# Fitting a minibinder to a cyanobacterial DUF1816 protein

How does a binder cover an oily surface without stranding the polar groups within and around it? The target, a DUF1816 domain-containing protein from Cyanobacteriota, poses this problem. Its site mixes aromatic and aliphatic side chains with exposed backbone and acidic residues, whose polar atoms give up contact with water when covered.

Target sequence: MRLLDRIKQAFAGFRVVQETDWWVEIITTKPRCTYYFGPFSTHDEAKAAYPGYVEDLDSEGAQGITIVIKRCQPTELTICAEEEMQAD

Starting minibinder sequence: NAAAGGLGVSEREFEAMKARARRHVKSLVRLRPDLRYELEARYPERGREAIFSLTLERREGGRTRLAASITVTVRSQEQFRNFAAIITSLIRQ

All structures and binding effects here are computed estimates that only experiments could confirm.

The binder meets the site mainly through two helices. Each step makes one or more changes to the template, the best design so far, and these are kept only if the variant comes out ahead. Target residues are always marked as such; all others belong to the binder.

## The two binder helices

Problem 1. R20 hydrogen-bonds to the backbone of target Y36 and G38, S27 lies against target G52 and Y53, and R30 forms a salt bridge with target E55. What do R20F, S27V and R30Y do together?

Solution. They are predicted to diminish binding. No reliable pose emerges, so the cause is uncertain, although neither phenylalanine nor valine can replace a side-chain hydrogen bond.

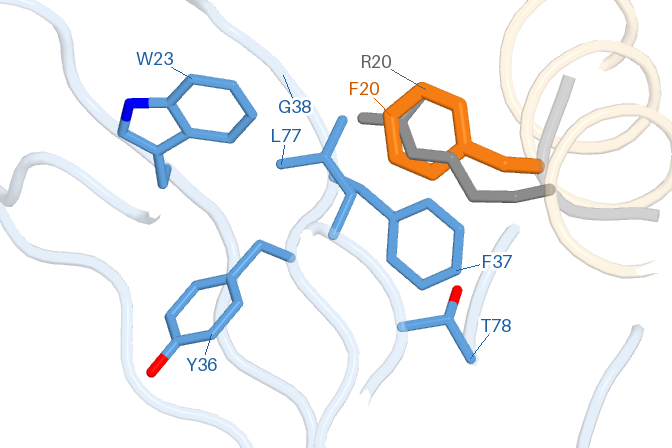
R20F is overlaid on the template's pose near target Y36, F37 and G38, with the old side chain gray, the new one orange and target residues blue. Dashes in these pictures mark polar contacts in a single prediction; the discussion ignores those that don't recur across predictions.

Problem 2. F80, on the second helix, rests against target L77. How does F80V fare?

Solution. It comes out behind in the prediction, without a dependable pose. Both side chains are hydrophobic, so valine may simply be too short to reach the target leucine.

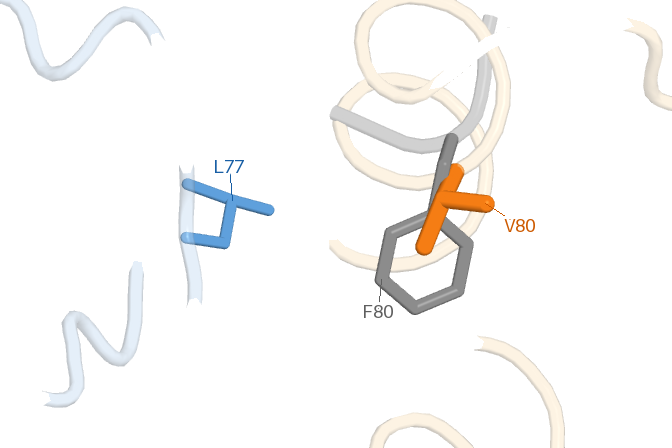
F80V is shown beside target L77.

Problem 3. R23 touches target F37, D56 and L57 and pairs with target E60. S27 meets target G52 and Y53, and R30 reaches target E55. What follows from R23W, S27K and R30L?

Solution. Predicted binding diminishes, and the binder's placement is uncertain. Lost charge at position 23 and crowding at 27 are plausible causes that this step cannot separate.

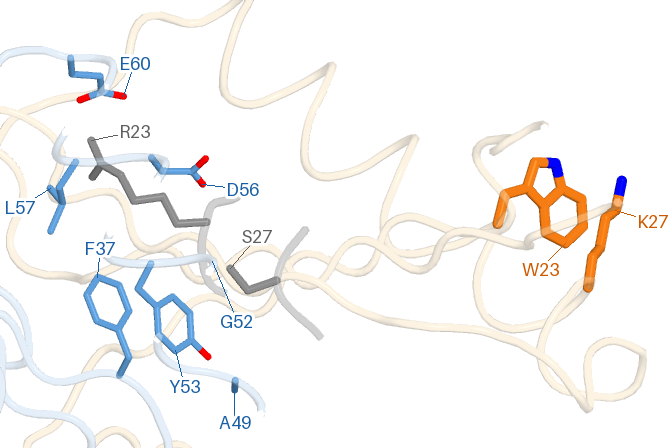
R23W and S27K are overlaid on the template's pose near target F37, G52, Y53 and E60.

Problem 4. R30 pairs with target E55, while A84 only grazes target G38, P39 and L77. What is the effect of R30N with A84L?

Solution. The pair falls behind in the prediction, with no trustworthy structure to explain why. Possibly the space around A84 is too narrow for leucine.

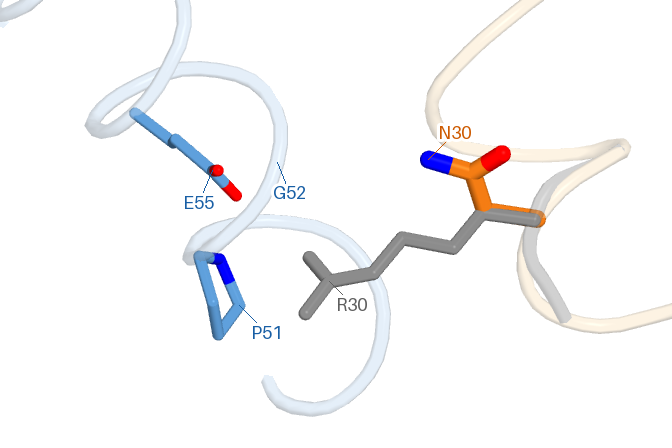
R30N is overlaid on the template's pose near target P51, G52 and E55.

## Small side chains facing the target

Problem 5. S27 sits against target G52 and Y53, hydrogen-bonding to the latter's backbone, and S89 touches target R15. How do S27A and S89L fare?

Solution. They are predicted to boost binding greatly, and both enter the template. A27 still touches target G52 and Y53, L89 finds no stable partner, and A85 loses target R15. Alanine may suit this close approach because it buries no hydroxyl. Both new residues also favor helices more than serine does, so neither can claim the credit alone.

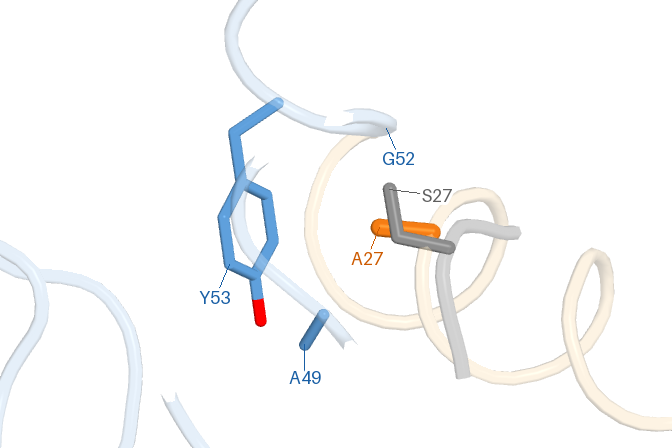
S27A is shown with target A49, G52 and Y53.

Problem 6. A16, early in the first helix, contacts target T78. What does A16L do?

Solution. Leucine comes out ahead in the prediction and is carried forward. Its partner is still target T78, which the longer nonpolar side chain probably covers more fully.

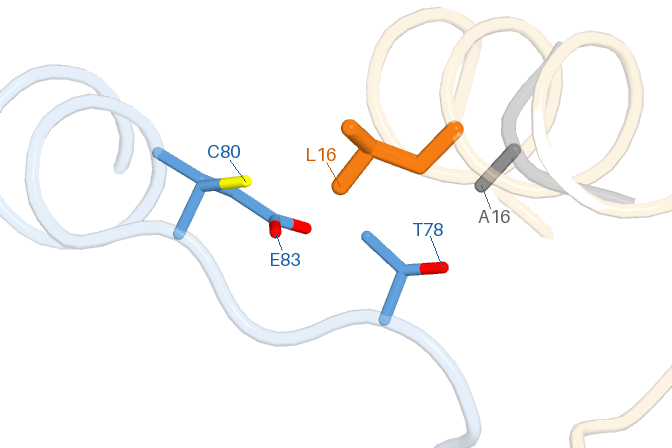
A16L is shown with target T78, C80 and E83.

Problem 7. A84 skims target G38, P39 and L77, and R92 forms a salt bridge with target E45. What happens with A84Y and R92K?

Solution. Predicted binding diminishes sharply. Y84 bonds to the backbone of target Y36 and touches target F37 and L77, while K92 bonds to target S41 but loses the salt bridge. R20 gives up target F37 and G38, and L16 gives up target T78. The tyrosine may be competing for a surface that R20 already occupies.

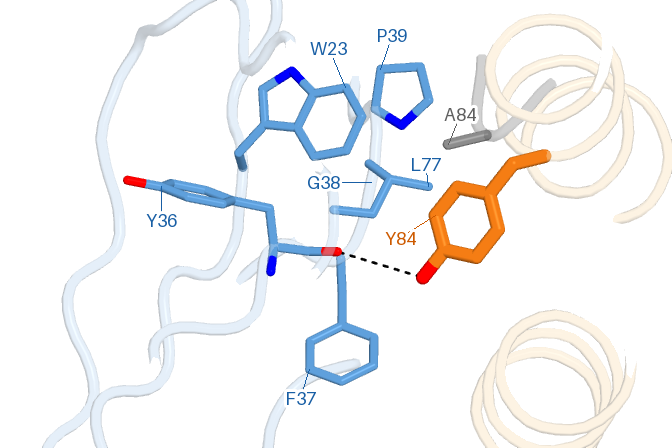
A84Y is shown among target Y36, F37, G38, P39 and L77.

Problem 8. A27 adjoins target G52 and Y53, R30 pairs with target E55, and T88 bonds to the backbone of target P39 while touching target F40. Where do A27L, R30V and T88K leave the design?

Solution. It lands far behind in the prediction, with no credible pose. Leucine might hold the binder and target helices apart, though the other changes could also contribute.

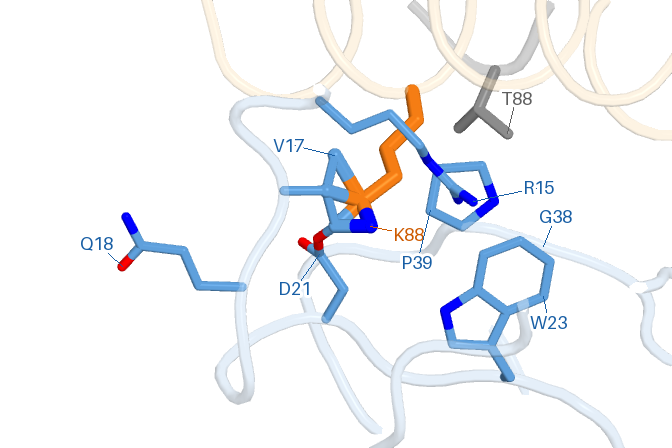
T88K is shown with target R15, V17, D21 and P39.

## The first helix and its neighbors

Problem 9. L31 lies against target A48 and A49. What does L31D do?

Solution. This single change is predicted to diminish binding greatly. D31 makes no lasting contact, and new contacts elsewhere with target L3, A10 and F11 do not compensate. Alanine methyl groups offer nothing to a carboxylate, which probably prefers to stay in water.

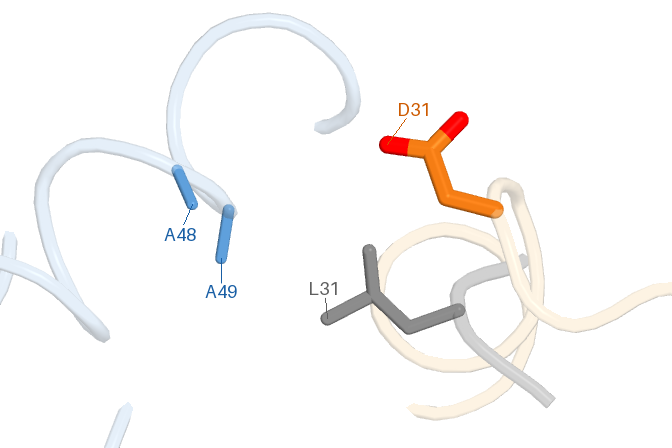
L31D is shown beside target A48 and A49.

Problem 10. R20 bonds to the backbone of target Y36 and G38, R81 bonds to that of target T75, and R92 pairs with target E45. How do R20I, R81M and R92Y fare?

Solution. The variant comes out far behind in the prediction. I20 touches target L77 and T78, M81 lies along target W23 and P74 to L77, and Y92 meets target F40, E45 and A49. These contacts apparently cannot repay the arginines' lost polar interactions, and H24 also loses its bond to target Y53.

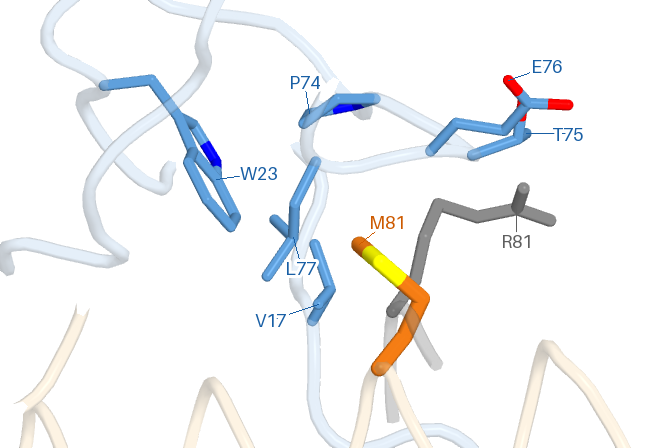
R81M is shown with target W23, P74, T75, E76 and L77.

Problem 11. H24 hydrogen-bonds to target Y53 and the backbone of target G38, whereas R58, on a strand, has no regular target partner. What comes of H24F and R58I?

Solution. Binding is predicted to diminish steeply. F24 touches target F37 and G38 without hydrogen bonds, and I58 remains out of contact. The likelier cause is the loss of histidine's ring nitrogens, which can satisfy polar groups that a phenyl ring merely covers.

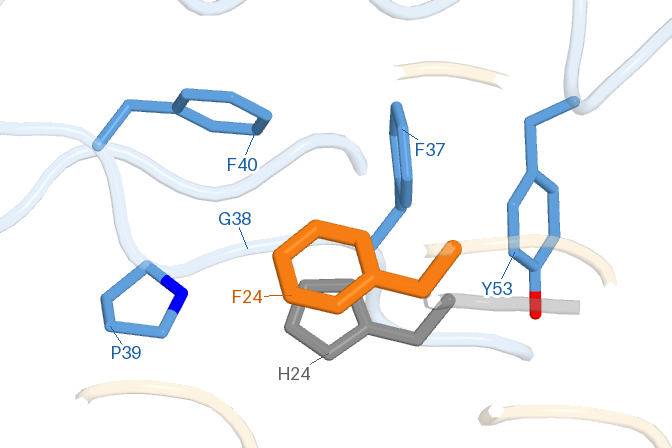
H24F is shown with target F37, G38 and Y53.

Problem 12. A27 faces target G52 and Y53, L31 covers target A48 and A49, and L90 touches target I7. What do A27Q, L31W and L90W do?

Solution. They put the design far behind in the prediction. Q27 adds hydrogen bonds to target G52 and D56, and W90 keeps target I7, but W31 has no settled contact. Elsewhere, L28 loses target F40, and R20 and R81 lose bonds to target G38 and T75, respectively. The added bulk may shift the whole interface.

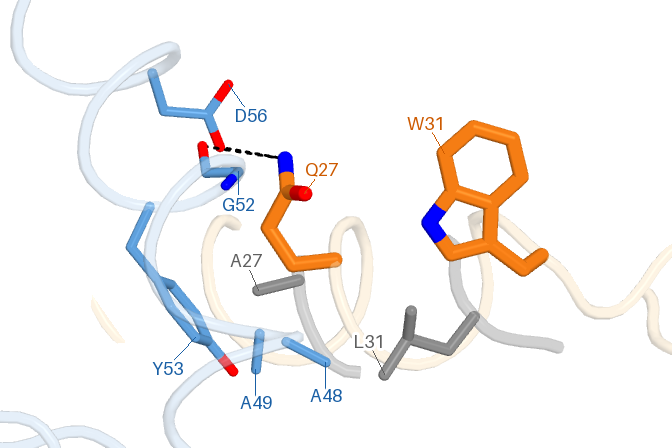
A27Q and L31W are shown with target A48, A49, G52, Y53 and D56.

Problem 13. A27 contacts target G52 and Y53, and A85 contacts target V16 and P39. What is the effect of A27Y with A85I?

Solution. Predicted binding is greatly diminished, and no convincing complex forms in the model. Either larger side chain could overfill a space that accommodates alanine.

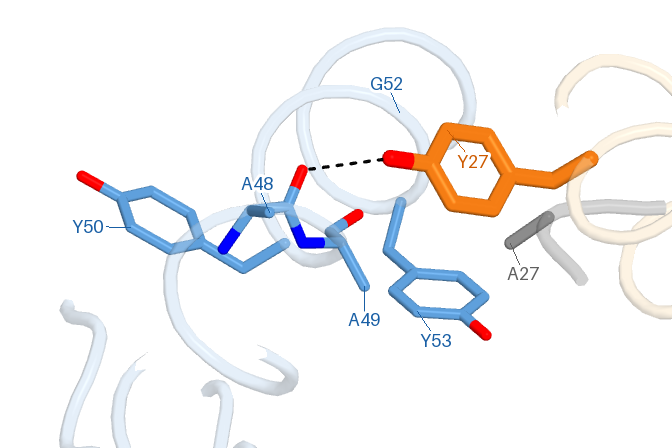
A27Y is shown near target A49, G52 and Y53.

Problem 14. R30 pairs with target E55, and L90 leans on target I7. How do R30Y and L90F compare with the template?

Solution. They come out far behind in the prediction. One or both rings may fit poorly, but with the pose unresolved, contacts cannot explain the result.

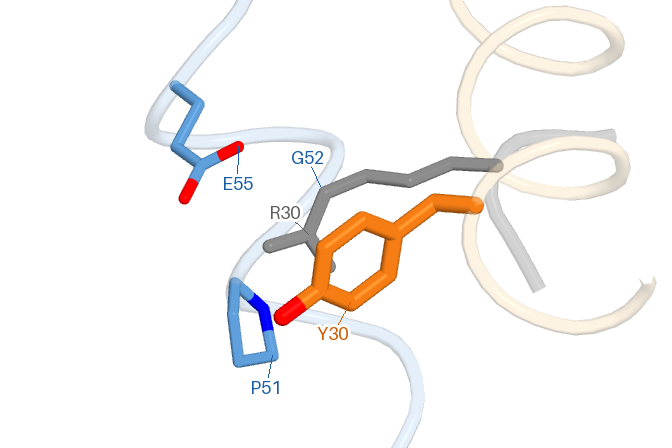
R30Y is shown with target P51, G52 and E55.

Problem 15. R20 bonds to the backbone of target Y36 and G38, R30 pairs with target E55, and T88 contacts target P39 and F40. What follows from R20H, R30Q and T88W?

Solution. Together they are predicted to boost binding, and all three join the template. H20 bonds to target T78 and the backbone of target Y36 and L77, while resting against target F37. W88 covers target F40 and bonds to target E45, and L16 now reaches target C80. Both rings combine packing with hydrogen bonding, which may suit this mixed surface, though neither is tested alone. Q30 only brushes the target, so the old salt bridge appears dispensable here.

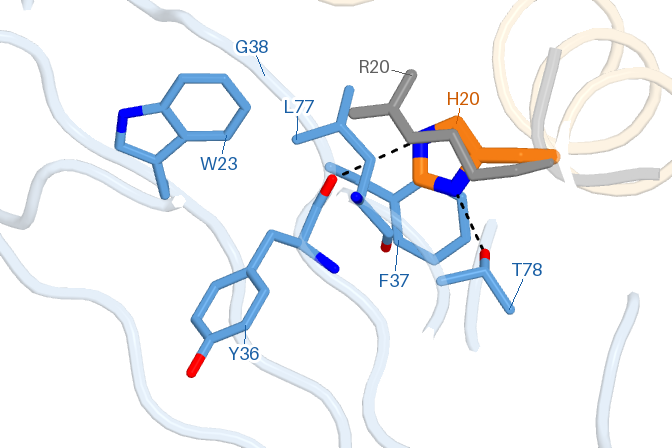
R20H is shown with target Y36, F37, L77 and T78.

## The charged rim and the binder's tail

Problem 16. K26 forms a salt bridge with target D56, and L90 now touches target L3. What do K26Y and L90V do?

Solution. The prediction is about level, so the template stays. Y26 lies against target D56 and hydrogen-bonds to target E55, perhaps offsetting the lost salt bridge. V90 scarcely reaches target L3 and I7.

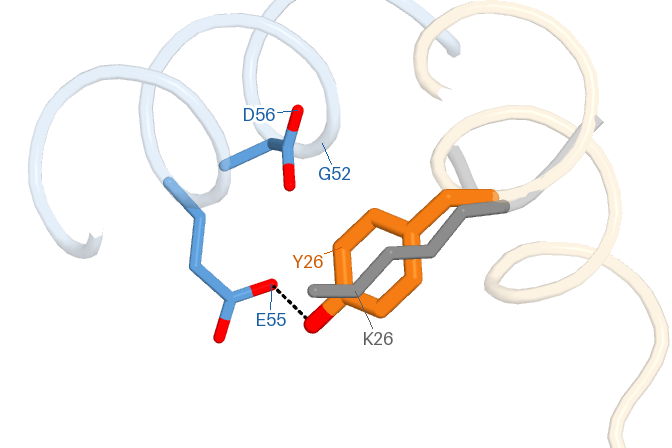
K26Y is shown with target G52, E55 and D56.

Problem 17. K26 pairs with target D56, and R92 with target E45. How do K26R and R92T fare?

Solution. Predicted binding is essentially unchanged, and neither is kept. R26 preserves its salt bridge, while T92 falls out of contact and W88 loses its bond to target E45. Charge pairs at a rim may add little because water competes for both partners.

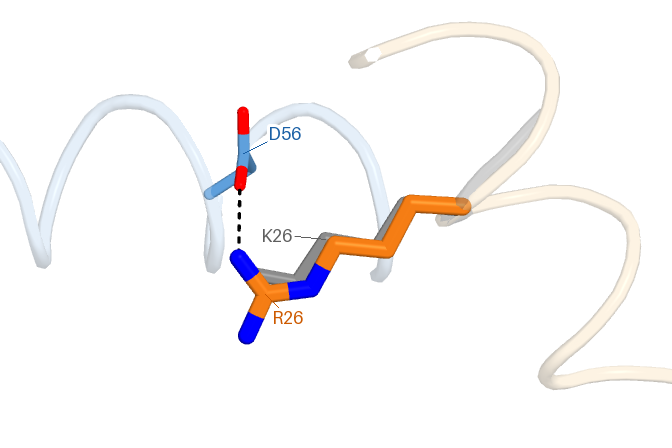
K26R is shown beside target D56.

Problem 18. L89 grazes target L3 and R6, R92 pairs with target E45, and Q93 touches target L3. What happens with L89V, R92K and Q93I?

Solution. The variant roughly ties in the prediction and is set aside. K92 keeps the salt bridge, V89 skims target F14, and I93 has no persistent partner. This end of the binder seems to bear little of the load.

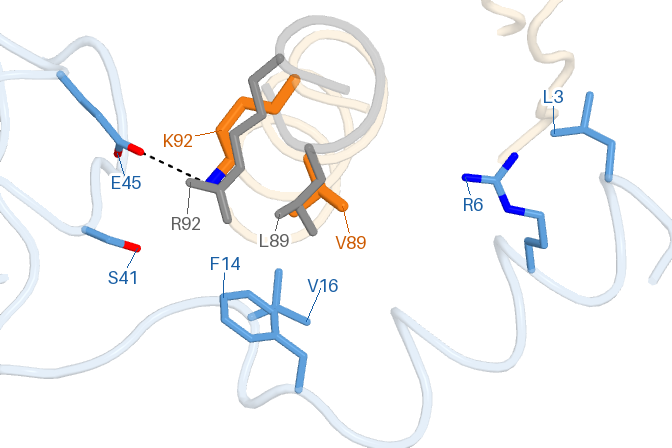
R92K and L89V are shown with target L3, R6, F14 and E45.

Problem 19. R23 lies across target F37 and L57 and pairs with target D56 and E60, while I70, on a strand, lightly touches target I7 and F11. What do R23K and I70Y do?

Solution. Predicted binding holds about steady, leaving the template in place. K23 retains those partners and adds target Y35, and Y70 settles against target F11. Lysine probably substitutes well because it too carries a positive charge on a long hydrocarbon stem.

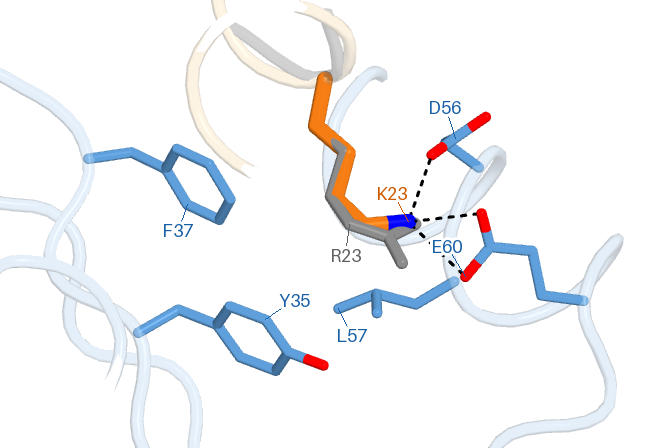
R23K is shown with target Y35, F37, D56, L57 and E60.

## The whole interface

The best design is the template from step 15, carrying A16L, R20H, S27A, R30Q, T88W and S89L. It comes out far ahead of the start in the prediction, and its interface is modelled with confidence.

Final sequence: NAAAGGLGVSEREFELMKAHARRHVKALVQLRPDLRYELEARYPERGREAIFSLTLERREGGRTRLAASITVTVRSQEQFRNFAAIIWLLIRQ

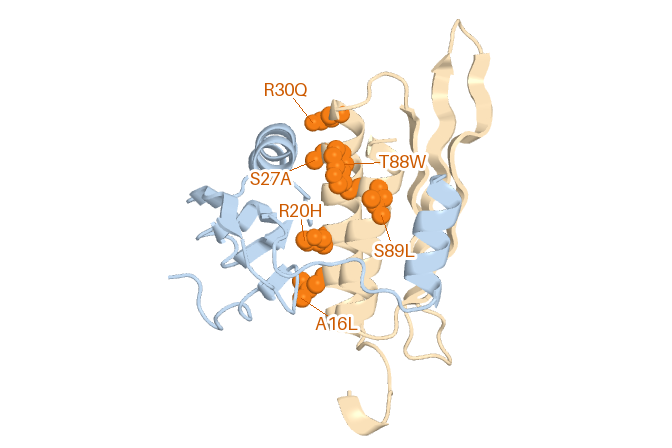
The final complex is shown with the target pale blue, the binder pale orange and the side chains that differ from the start as orange spheres.

At the center of the site, the predictions favor side chains that both pack and hydrogen-bond: histidines at 20 and 24 against the backbone of target Y36 to G38, arginine at 81 by target T75, and tryptophan at 88 by target F40 and E45. They favor alanine at 27, where the binder closely approaches target G52 and Y53. These preferences are inferred from combined changes.

Single changes give firmer support to the hydrophobic positions: leucine at 16 against target T78, leucine at 31 against target A48 and A49, and phenylalanine at 80 against target L77. A long, positive side chain at 23 suits target D56 and E60, while positions 26, 89, 92 and 93 appear more tolerant.

The predictions disfavor aspartate at 31 and valine at 80, along with variants that add bulk at 27, 84 or 85 or put purely nonpolar side chains at 20 or 24. Overall, they favor a binder that covers the oily patches, stays small where the chains come close, and gives the covered target backbone a hydrogen-bonding partner.